# Fitting a minibinder to a clover ribonuclease H

A tryptophan, the bulkiest of side chains, sits on a helix of the target, ribonuclease H from Trifolium (possibly a single domain of it). Together with nearby strands, that helix forms the site for a 94-residue minibinder. All structures and binding outcomes here come from computation, and none has been measured.

Target sequence: MLSQQLVAWSCPPNGYVCLNVDGSLLGSPQSTGFGGLIRNSFGSFLGGFYGVASQASILYGEIMAMLHGLELCWDKGFKHVICLSDSLQTVTLVKNGVSPHHKFANEVISIRQLLDRDWNVVINHTLREGNACADMLAKIWELTLSLPL

Starting binder: QKFDNMEEAKIENKFSREQLPELVKEFGADSAKISRKKKSENFTLLLDLEKKGNTIVIKARDDETGKLVGILRIIRDGDDYIARHEFYDNSDDQ

Co-folded model of the target and the binder:
Amino acid sequence: MLSQQLVAWSCPPNGYVCLNVDGSLLGSPQSTGFGGLIRNSFGSFLGGFYGVASQASILYGEIMAMLHGLELCWDKGFKHVICLSDSLQTVTLVKNGVSPHHKFANEVISIRQLLDRDWNVVINHTLREGNACADMLAKIWELTLSLPL
Amino acid sequence: QKFDNMEEAKIENKFSREQLPELVKEFGADSAKISRKKKSENFTLLLDLEKKGNTIVIKARDDETGKLVGILRIIRDGDDYIARHEFYDNSDDQ
């Protein structure tokens, strides 16, 4: 029977942009990379980023991806954002807040301050299979080449 | 077109469609490696994508300075794809 978990990216509702974020370790030398991309309701690329973090931690990378992704959305003037992360821990920390003694308290506070601005942001957990930034960046190739040459 | 401050040679290889996600990931990692020559602890590269005919151009720019760090060109060649990438060393900037 139909028991498939939803693993594919789907277009956001009209009027929204979708921000997908991902944190990962980079190759040599060892470092934490993070990245994300913004697409409109038609799947068109609106912006992207790739970052290098000072700490070798996947959780830190996921938090930094969300912070920088939301900053990019704000700087581009998007007022309705759906932010998707495959890090349930990051989503939980941002929604609940953290103790000031948490290792990444400053970064989580920065995200929450962004969320308090005059815009509409929904932060949700999504499955890893549908959120890999490298995979999503490559799929932009497919969308861009859909038109005849 | 001439690129200032180029540090690494271009590499051209043929790729299948299925290899493109890893190619983009490697471009990100290589751009970050070049950028780590700066003294900054954290940094962000902004990515832009442009279509120029049968070529997709992905440009990575330093978020703070706006300077170009790398270009990845993916060129459709029949049923295959050819990739070229270039990296720029902006270490003469503070």
């Amino acid at each position: 029977m139909l028991s498939q978990q939803l693993v594919a990216w789907s277009c956001p509702p009209n009027g929204y942009v979708c921000l997908n974020v991902d944190g990962s370790l980079l190759g040599s030398p060892q470092s934490t990379g993070f990245g994300g991309l913004i697409r409109n309701s038609f799947g068109s690329f609106l912006g992207g980023f790739y970052g290098v973090a000072s700490q070798a931690s996947i959780l830190y990378g996921e938090i930094m991806a969300m912070l920088h992704g939301l900053e990019l959305c704000w700087d581009k003037g998007f007022k309705h954002v759906i932010c998707l992360s495959d890090s349930l821990q990051t989503v939980t920390l941002v929604k609940n807040g953290v103790s000031p003694h948490h290792k990444f308290a400053n970064e989580v506070i920065s995200i929450r301050q962004l969320l308090d601005r005059d815009w509409n942001v929904v932060i949700n957990h999504t499955l890893r299979e549908g959120n890999a930034c490298a995979d999503m960046l490559a799929k932009i190739w497919e969308l861009t080449l859909s038109l005849p040459l | 077109q001439k690129f200032d401050n180029m540090e690494e040679a271009k590499i051209e290889n043929k790729f299948s469609r299925e290899q493109l996600p890893e190619l983009v990931k490697e471009f990100g990692a290589d751009s970050a490696k070049i950028s780590r020559k700066k003294k900054s602890e954290n940094f962000t590269l902004l990515l832009d994508l442009e279509k120029k005919g049968n070529t997709i151009v992905i440009k990575a720019r330093d978020d703070e300075t706006g300077k170009l760090v790398g270009i990845l060109r993916i060129i459709r060649d029949g049923d295959d794809y050819i990739a070229r990438h270039e990296f720029y060393d902006n270490s003469d900037d503070q």

In the starting model, the binder's first strand pairs with the backbone of target Gly48, Tyr50 and Val52, while its first helix and other strands surround the tryptophan, target Trp141. Every change is made in the binder, and each trial is compared with the incumbent, the best design so far.

## 1. Positions 20, 47 and 48

Problem: What does Leu20Ala + Leu47Phe + Asp48Glu do to the starting design?

Solution: The variant is predicted to bind far worse. In the incumbent, helix residue Leu20 rests on target Trp141. On the first strand, Leu47 lies against target Gly48, Phe49, Tyr50 and Leu137, and Asp48 grazes target Phe45. The model cannot place the variant reliably, so there are no new contacts to single out a cause.

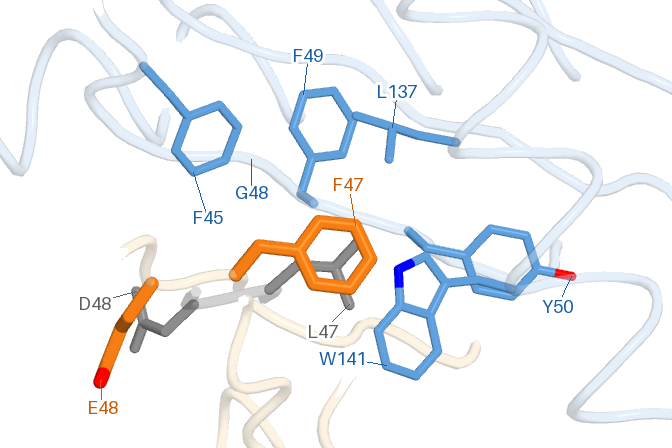
Leu47Phe and Asp48Glu near target Phe45, Phe49, Tyr50 and Leu137, with old side chains gray, new ones orange and target residues blue. Throughout, dashed lines are the polar contacts of just the one model drawn; some don't hold up in repeat predictions, and the text doesn't count them.

## 2. Positions 41, 42 and 47

Problem: How does Glu41Asp + Asn42Asp + Leu47Phe fare?

Solution: Predicted binding is sharply reduced. Loop residue Asn42 hydrogen-bonds to target Ser54, including its backbone, while Glu41 only brushes the target. The changes shorten one acid, add another and enlarge a packed side chain, but no dependable structure shows which matters.

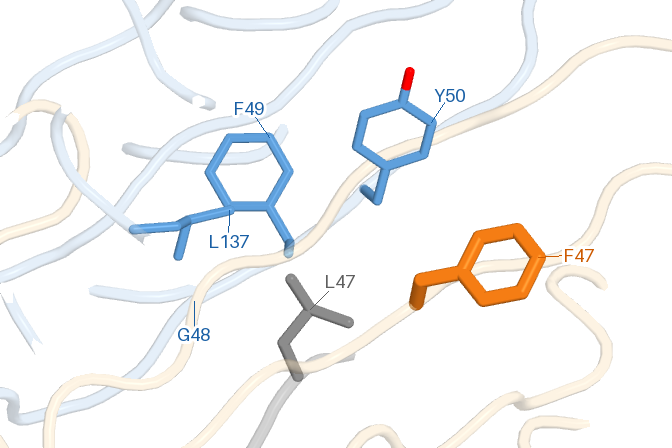
Leu47Phe beside target Gly48, Phe49, Tyr50 and Leu137.

## 3. Positions 17 and 33

Problem: Does Arg17Phe + Lys33Asn help or hurt?

Solution: The predicted effect is strongly negative, and the binding mode becomes uncertain. On the binder's helix, Arg17 lies against target Glu142, while Lys33 has no lasting partner. Removing two positive charges, one beside a target acid, may be costly.

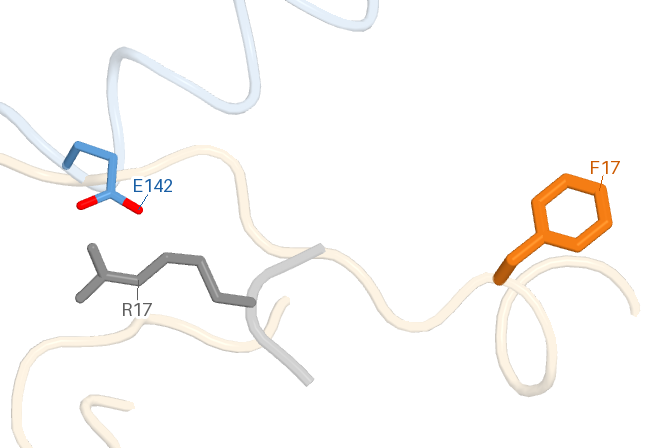
Arg17Phe beside target Glu142.

## 4. Positions 28 and 74

Problem: What follows from Gly28Glu + Ile74Glu?

Solution: This pair is predicted to destabilize the complex greatly, leaving no trustworthy placement. Ile74, on the third strand, packs against target Trp141, and helix residue Gly28 skims target Tyr50. Burying a carboxylate against either ring would cost it contact with water, a plausible reason for the loss.

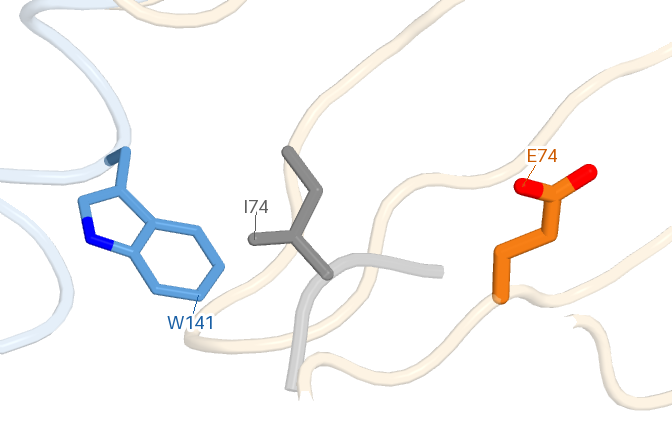
Ile74Glu beside target Trp141.

## 5. Positions 17, 42 and 56

Problem: How does the model judge Arg17Lys + Asn42Ile + Ile56Val?

Solution: The variant is much less likely to bind, by the model, which settles on no clear arrangement. Lysine keeps the charge at 17, but isoleucine's side chain cannot reproduce the hydrogen bonds of Asn42 to target Ser54. Valine also trims second-strand Ile56, which touches target Trp141, Thr144 and Leu145. Either loss could contribute.

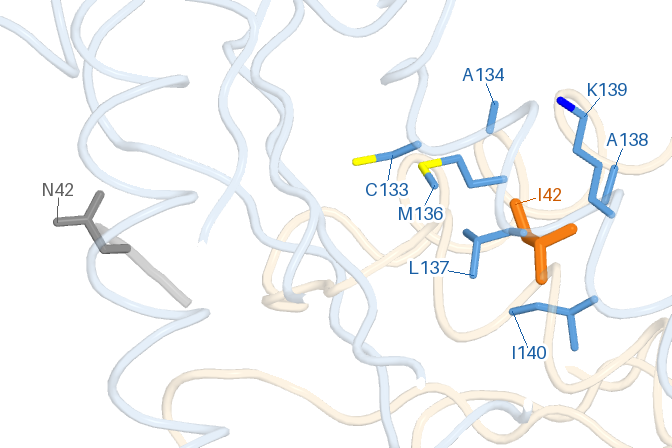
Asn42Ile, shown with target residues Cys133, Ala134 and Met136 through Ile140.

## 6. Positions 20 and 43

Problem: What is the effect of Leu20Asp + Phe43Ala?

Solution: Predicted binding falls steeply, and the complex is poorly defined. Aspartate puts a charge where Leu20 meets target Trp141. Phe43, on the first strand, both pairs with the backbone of target Val52 and packs against that residue. Alanine could keep the pairing but would probably give up much of the packing.

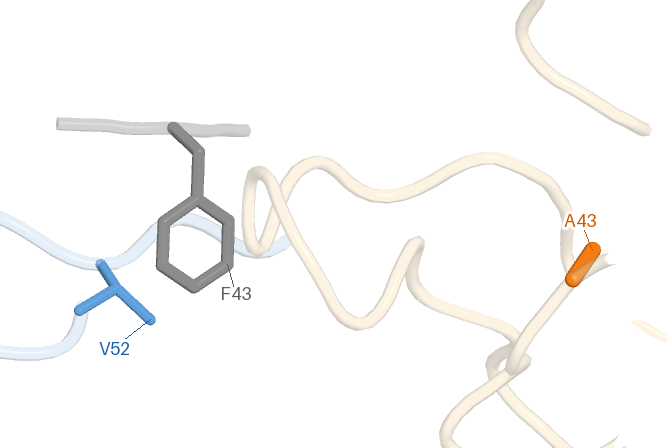
Phe43Ala beside target Val52.

## 7. Positions 24, 41 and 49

Problem: Where does Val24Thr + Glu41Pro + Leu49Ile leave the design?

Solution: It is predicted to bind worse, though by less than the preceding variants. Helix residue Val24 contacts target Leu137, and first-strand Leu49 contacts target Phe45, Ile140 and Thr144. A hydroxyl at 24, a stiffer loop at 41 or branching near the backbone at 49 might disturb the fit, but the modelled complex is too uncertain to say.

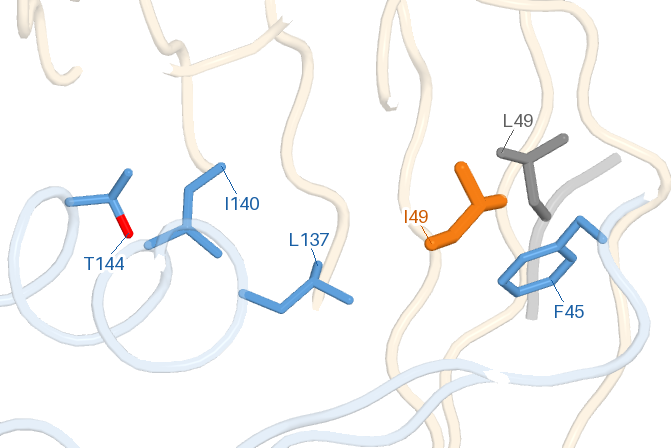
Leu49Ile among target Phe45, Leu137, Ile140 and Thr144.

## 8. Positions 32, 36 and 42

Problem: What comes of Ala32Leu + Arg36Trp + Asn42Leu?

Solution: The predicted effect is negative and large, with no reliable binding mode. Helix residues Ala32 and Arg36 face target Val52, the former only just reaching it. Larger replacements may crowd that spot, and leucine at 42 offers target Ser54 no side-chain hydrogen bond. The incumbent is still the starting design.

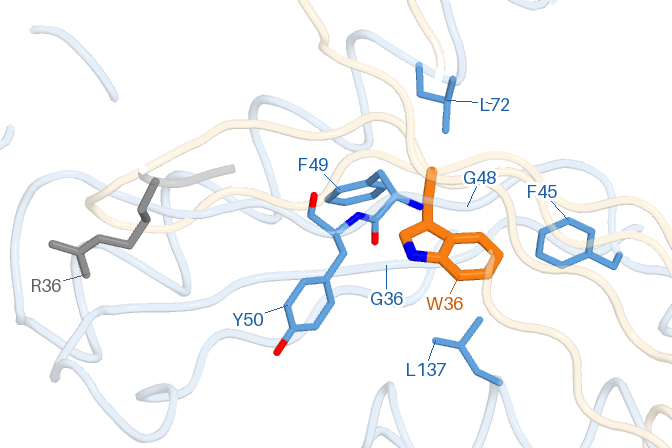
Arg36Trp, shown with target Phe45, Phe49, Tyr50, Leu72 and Leu137.

## 9. Positions 28, 42 and 47

Problem: How does Gly28Val + Asn42Asp + Leu47Phe fare?

Solution: Predicted binding is improved, and this variant becomes the incumbent. Val28 reaches target Leu137, adding nonpolar packing where glycine had no side chain. Asp42 preserves the hydrogen bonds to target Ser54 and also touches Ala53. Phe47 keeps its backbone pairing with target Gly48 and its packing on Gly48, Phe49 and Leu137, but leaves Tyr50.

Elsewhere, Lys25 gains a salt bridge to target Asp135, Ala32 meets target Tyr50, and Glu41 meets target Ser54. Val24 parts from target Leu137, Thr44 from target Phe49, and Lys51 loses its hydrogen bond to target Thr144.

Trial 2 shares the changes at 42 and 47, so their effect depends on context. Adding Val28, keeping Glu41, or both may make the difference.

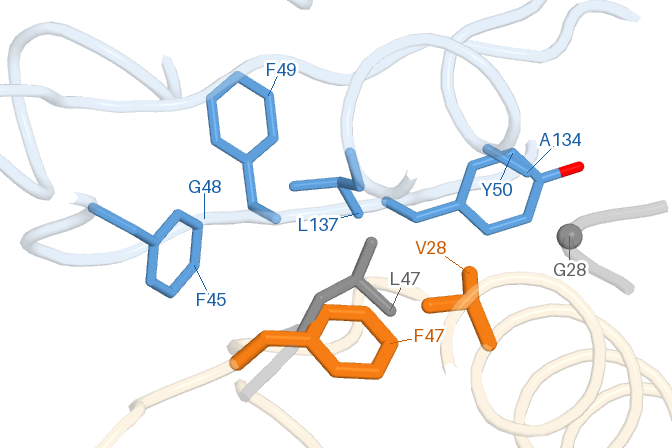
Leu47Phe and Gly28Val near target Phe49, Tyr50, Ala134 and Leu137.

## 10. Positions 17 and 45

Problem: What does Arg17Leu + Leu45Met do to the incumbent?

Solution: It is predicted to bind far worse and cannot be positioned with confidence. Arg17 now lies on target Leu145, which leucine might seem to suit. Leu45 pairs with target Tyr50 through its backbone, as methionine also could. These contacts do not explain the result.

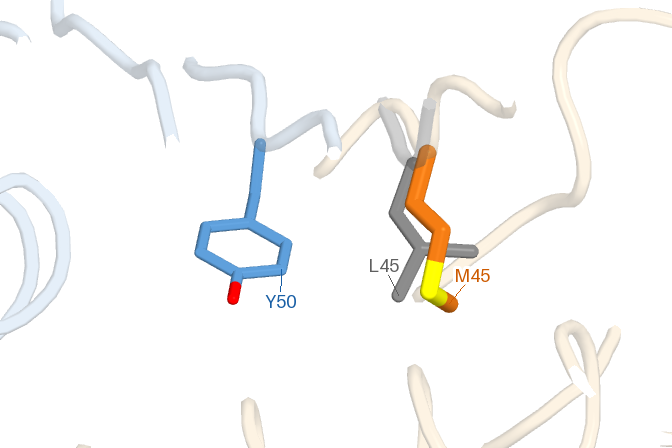
Leu45Met beside target Tyr50.

## 11. Positions 47 and 55

Problem: Does Phe47Lys + Thr55Ile help or hurt?

Solution: The changes are predicted to destabilize the complex severely, and its geometry is unresolved. Thr55, on the second strand, has no persistent target contact. The likelier cause is lysine's charge in the nonpolar space that Phe47 fills between target Gly48, Phe49 and Leu137.

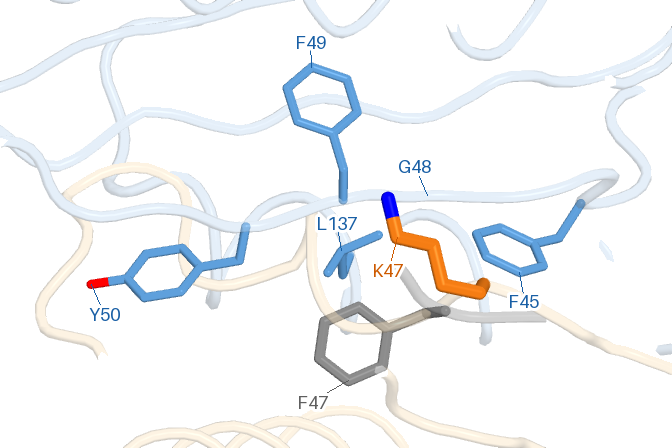
Phe47Lys among target Phe45, Gly48, Phe49, Tyr50 and Leu137.

## 12. Positions 20 and 49

Problem: What is the effect of Leu20Ala + Leu49Met?

Solution: The variant is more likely to bind, by the model, and both changes are kept. Ala20 still touches target Trp141, so a methyl group appears sufficient here, although the same change belongs to the unfavorable set in trial 1. Leu49 in the incumbent contacts target Phe45 and Trp141, whereas Met49 contacts Phe45 and Thr144. Its flexible, unbranched chain may fit this space better, but neither change is tested alone. Glu41 loses its contact with target Ser54.

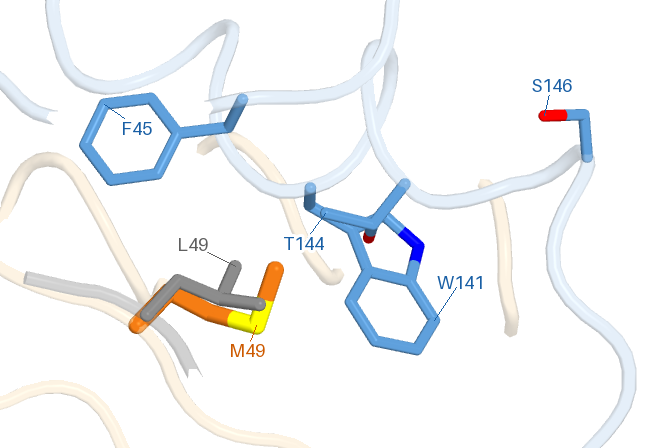
Leu49Met near target Phe45, Trp141, Thr144 and Ser146.

## 13. Positions 46 and 81

Problem: How does the model judge Leu46Met + Tyr81Phe?

Solution: Predicted binding is greatly reduced. First-strand Leu46 only grazes target Gly48 and Phe49, while Met46 packs against Phe49 and Leu72. On the fourth strand, Phe81 retains the tyrosine's contact with target Trp141 but loses Leu149. Glu41 and Thr44 gain contacts with target Ser54 and Gly51, respectively. The missing hydroxyl may matter, but the contacts explain little: added packing need not improve a design.

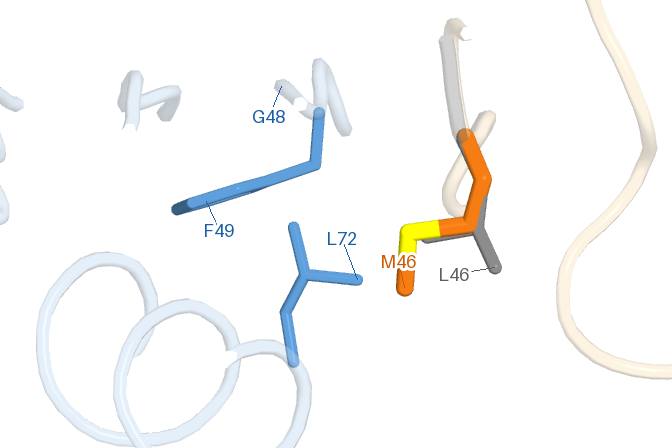
Leu46Met near target Gly48, Phe49 and Leu72.

## 14. Positions 49 and 53

Problem: What follows from Met49Phe + Gly53Tyr?

Solution: The variant is predicted to bind much worse. Phe49 leaves target Phe45 and Thr144 for Leu147. Loop residue Gly53 brushes target Leu149, but Tyr53 finds no steady partner. The binder shifts, and Ala32 loses target Tyr50, while Asn54, Ile56 and Arg61 pick up target Leu149, Leu145 and His68, respectively. A rigid ring may fit poorly at 49, or the loop may need glycine's flexibility.

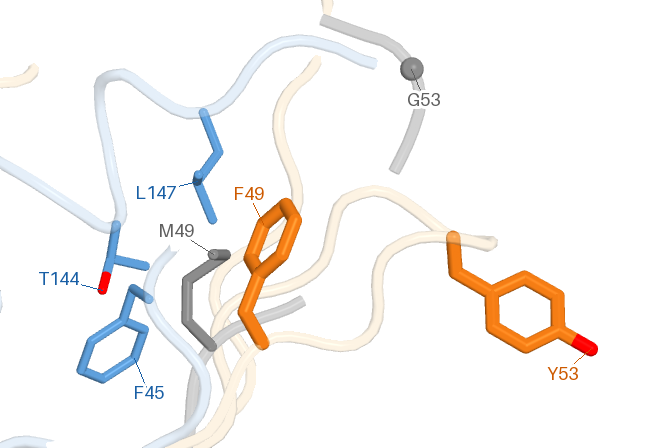
Met49Phe and Gly53Tyr, shown with target Phe45, Thr144 and Leu147.

## 15. Positions 44 and 63

Problem: What comes of Thr44Val + Asp63Lys?

Solution: The pair is predicted to stabilize the complex and is kept. First-strand Thr44 makes only glancing contacts, while Val44, with a methyl in place of the hydroxyl, packs against target Phe34 and His68. Loop residue Asp63 hardly reaches target His68. Lys63 packs against it, hydrogen-bonds to it and forms a salt bridge with target Glu71. Nonpolar packing and complementary charge may both contribute.

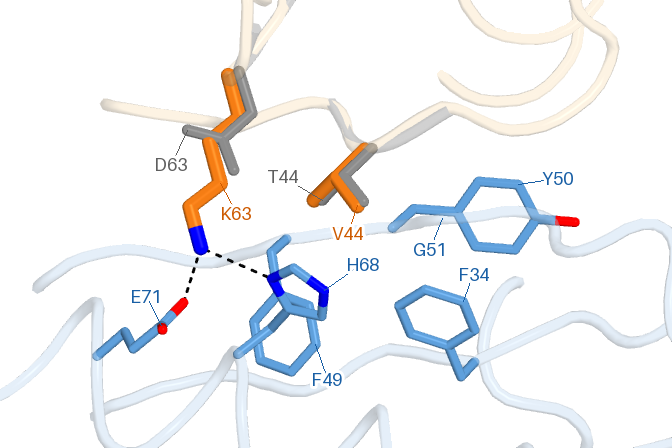
Thr44Val and Asp63Lys near target Phe34, His68 and Glu71.

## What this target wants

The best design comes from trial 15 and is predicted to bind far better than the start, with a confidently modelled interface. It carries Leu20Ala + Gly28Val + Asn42Asp + Thr44Val + Leu47Phe + Leu49Met + Asp63Lys.

Final binder: QKFDNMEEAKIENKFSREQAPELVKEFVADSAKISRKKKSEDFVLLFDMEKKGNTIVIKARDKETGKLVGILRIIRDGDDYIARHEFYDNSDDQ

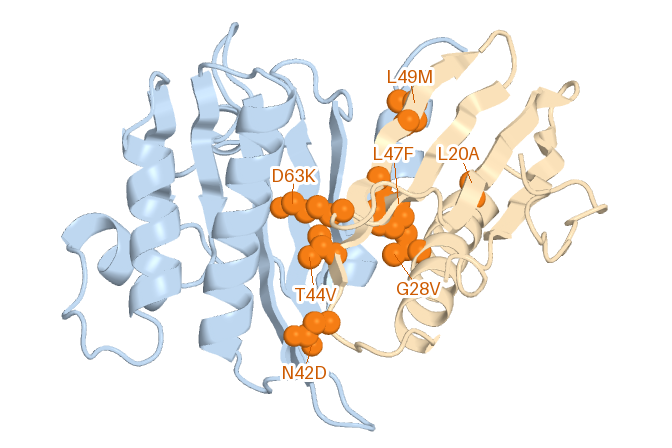
The final complex, with the target pale blue, the binder pale orange and side chains that differ from the start as orange spheres.

The predictions favor a binder strand that pairs through positions 43, 45 and 47 with target Val52, Tyr50 and Gly48. Its side chains are largely nonpolar: Phe43 on target Val52, Val44 on target Phe34 and His68, Phe47 on target Phe49 and Leu137, and flexible Met49 on target Phe45 and Thr144. On the helices, target Trp141 is covered by binder Ala20, Pro21, Val24, Ile74 and Tyr81, and target Leu137 by binder Val28.

Around this core, the model favors matched polar groups: binder Asp42 with target Ser54, Lys25 with target Asp135, Asp48 with target Lys76, and Lys63 with target His68 and Glu71.

The predictions argue against charges at binder positions 20, 28, 47 and 74, nonpolar side chains at 42, a ring at 49, and replacing Arg17. Because every change comes in combination, these are inferences, and the same change can fare differently in different company.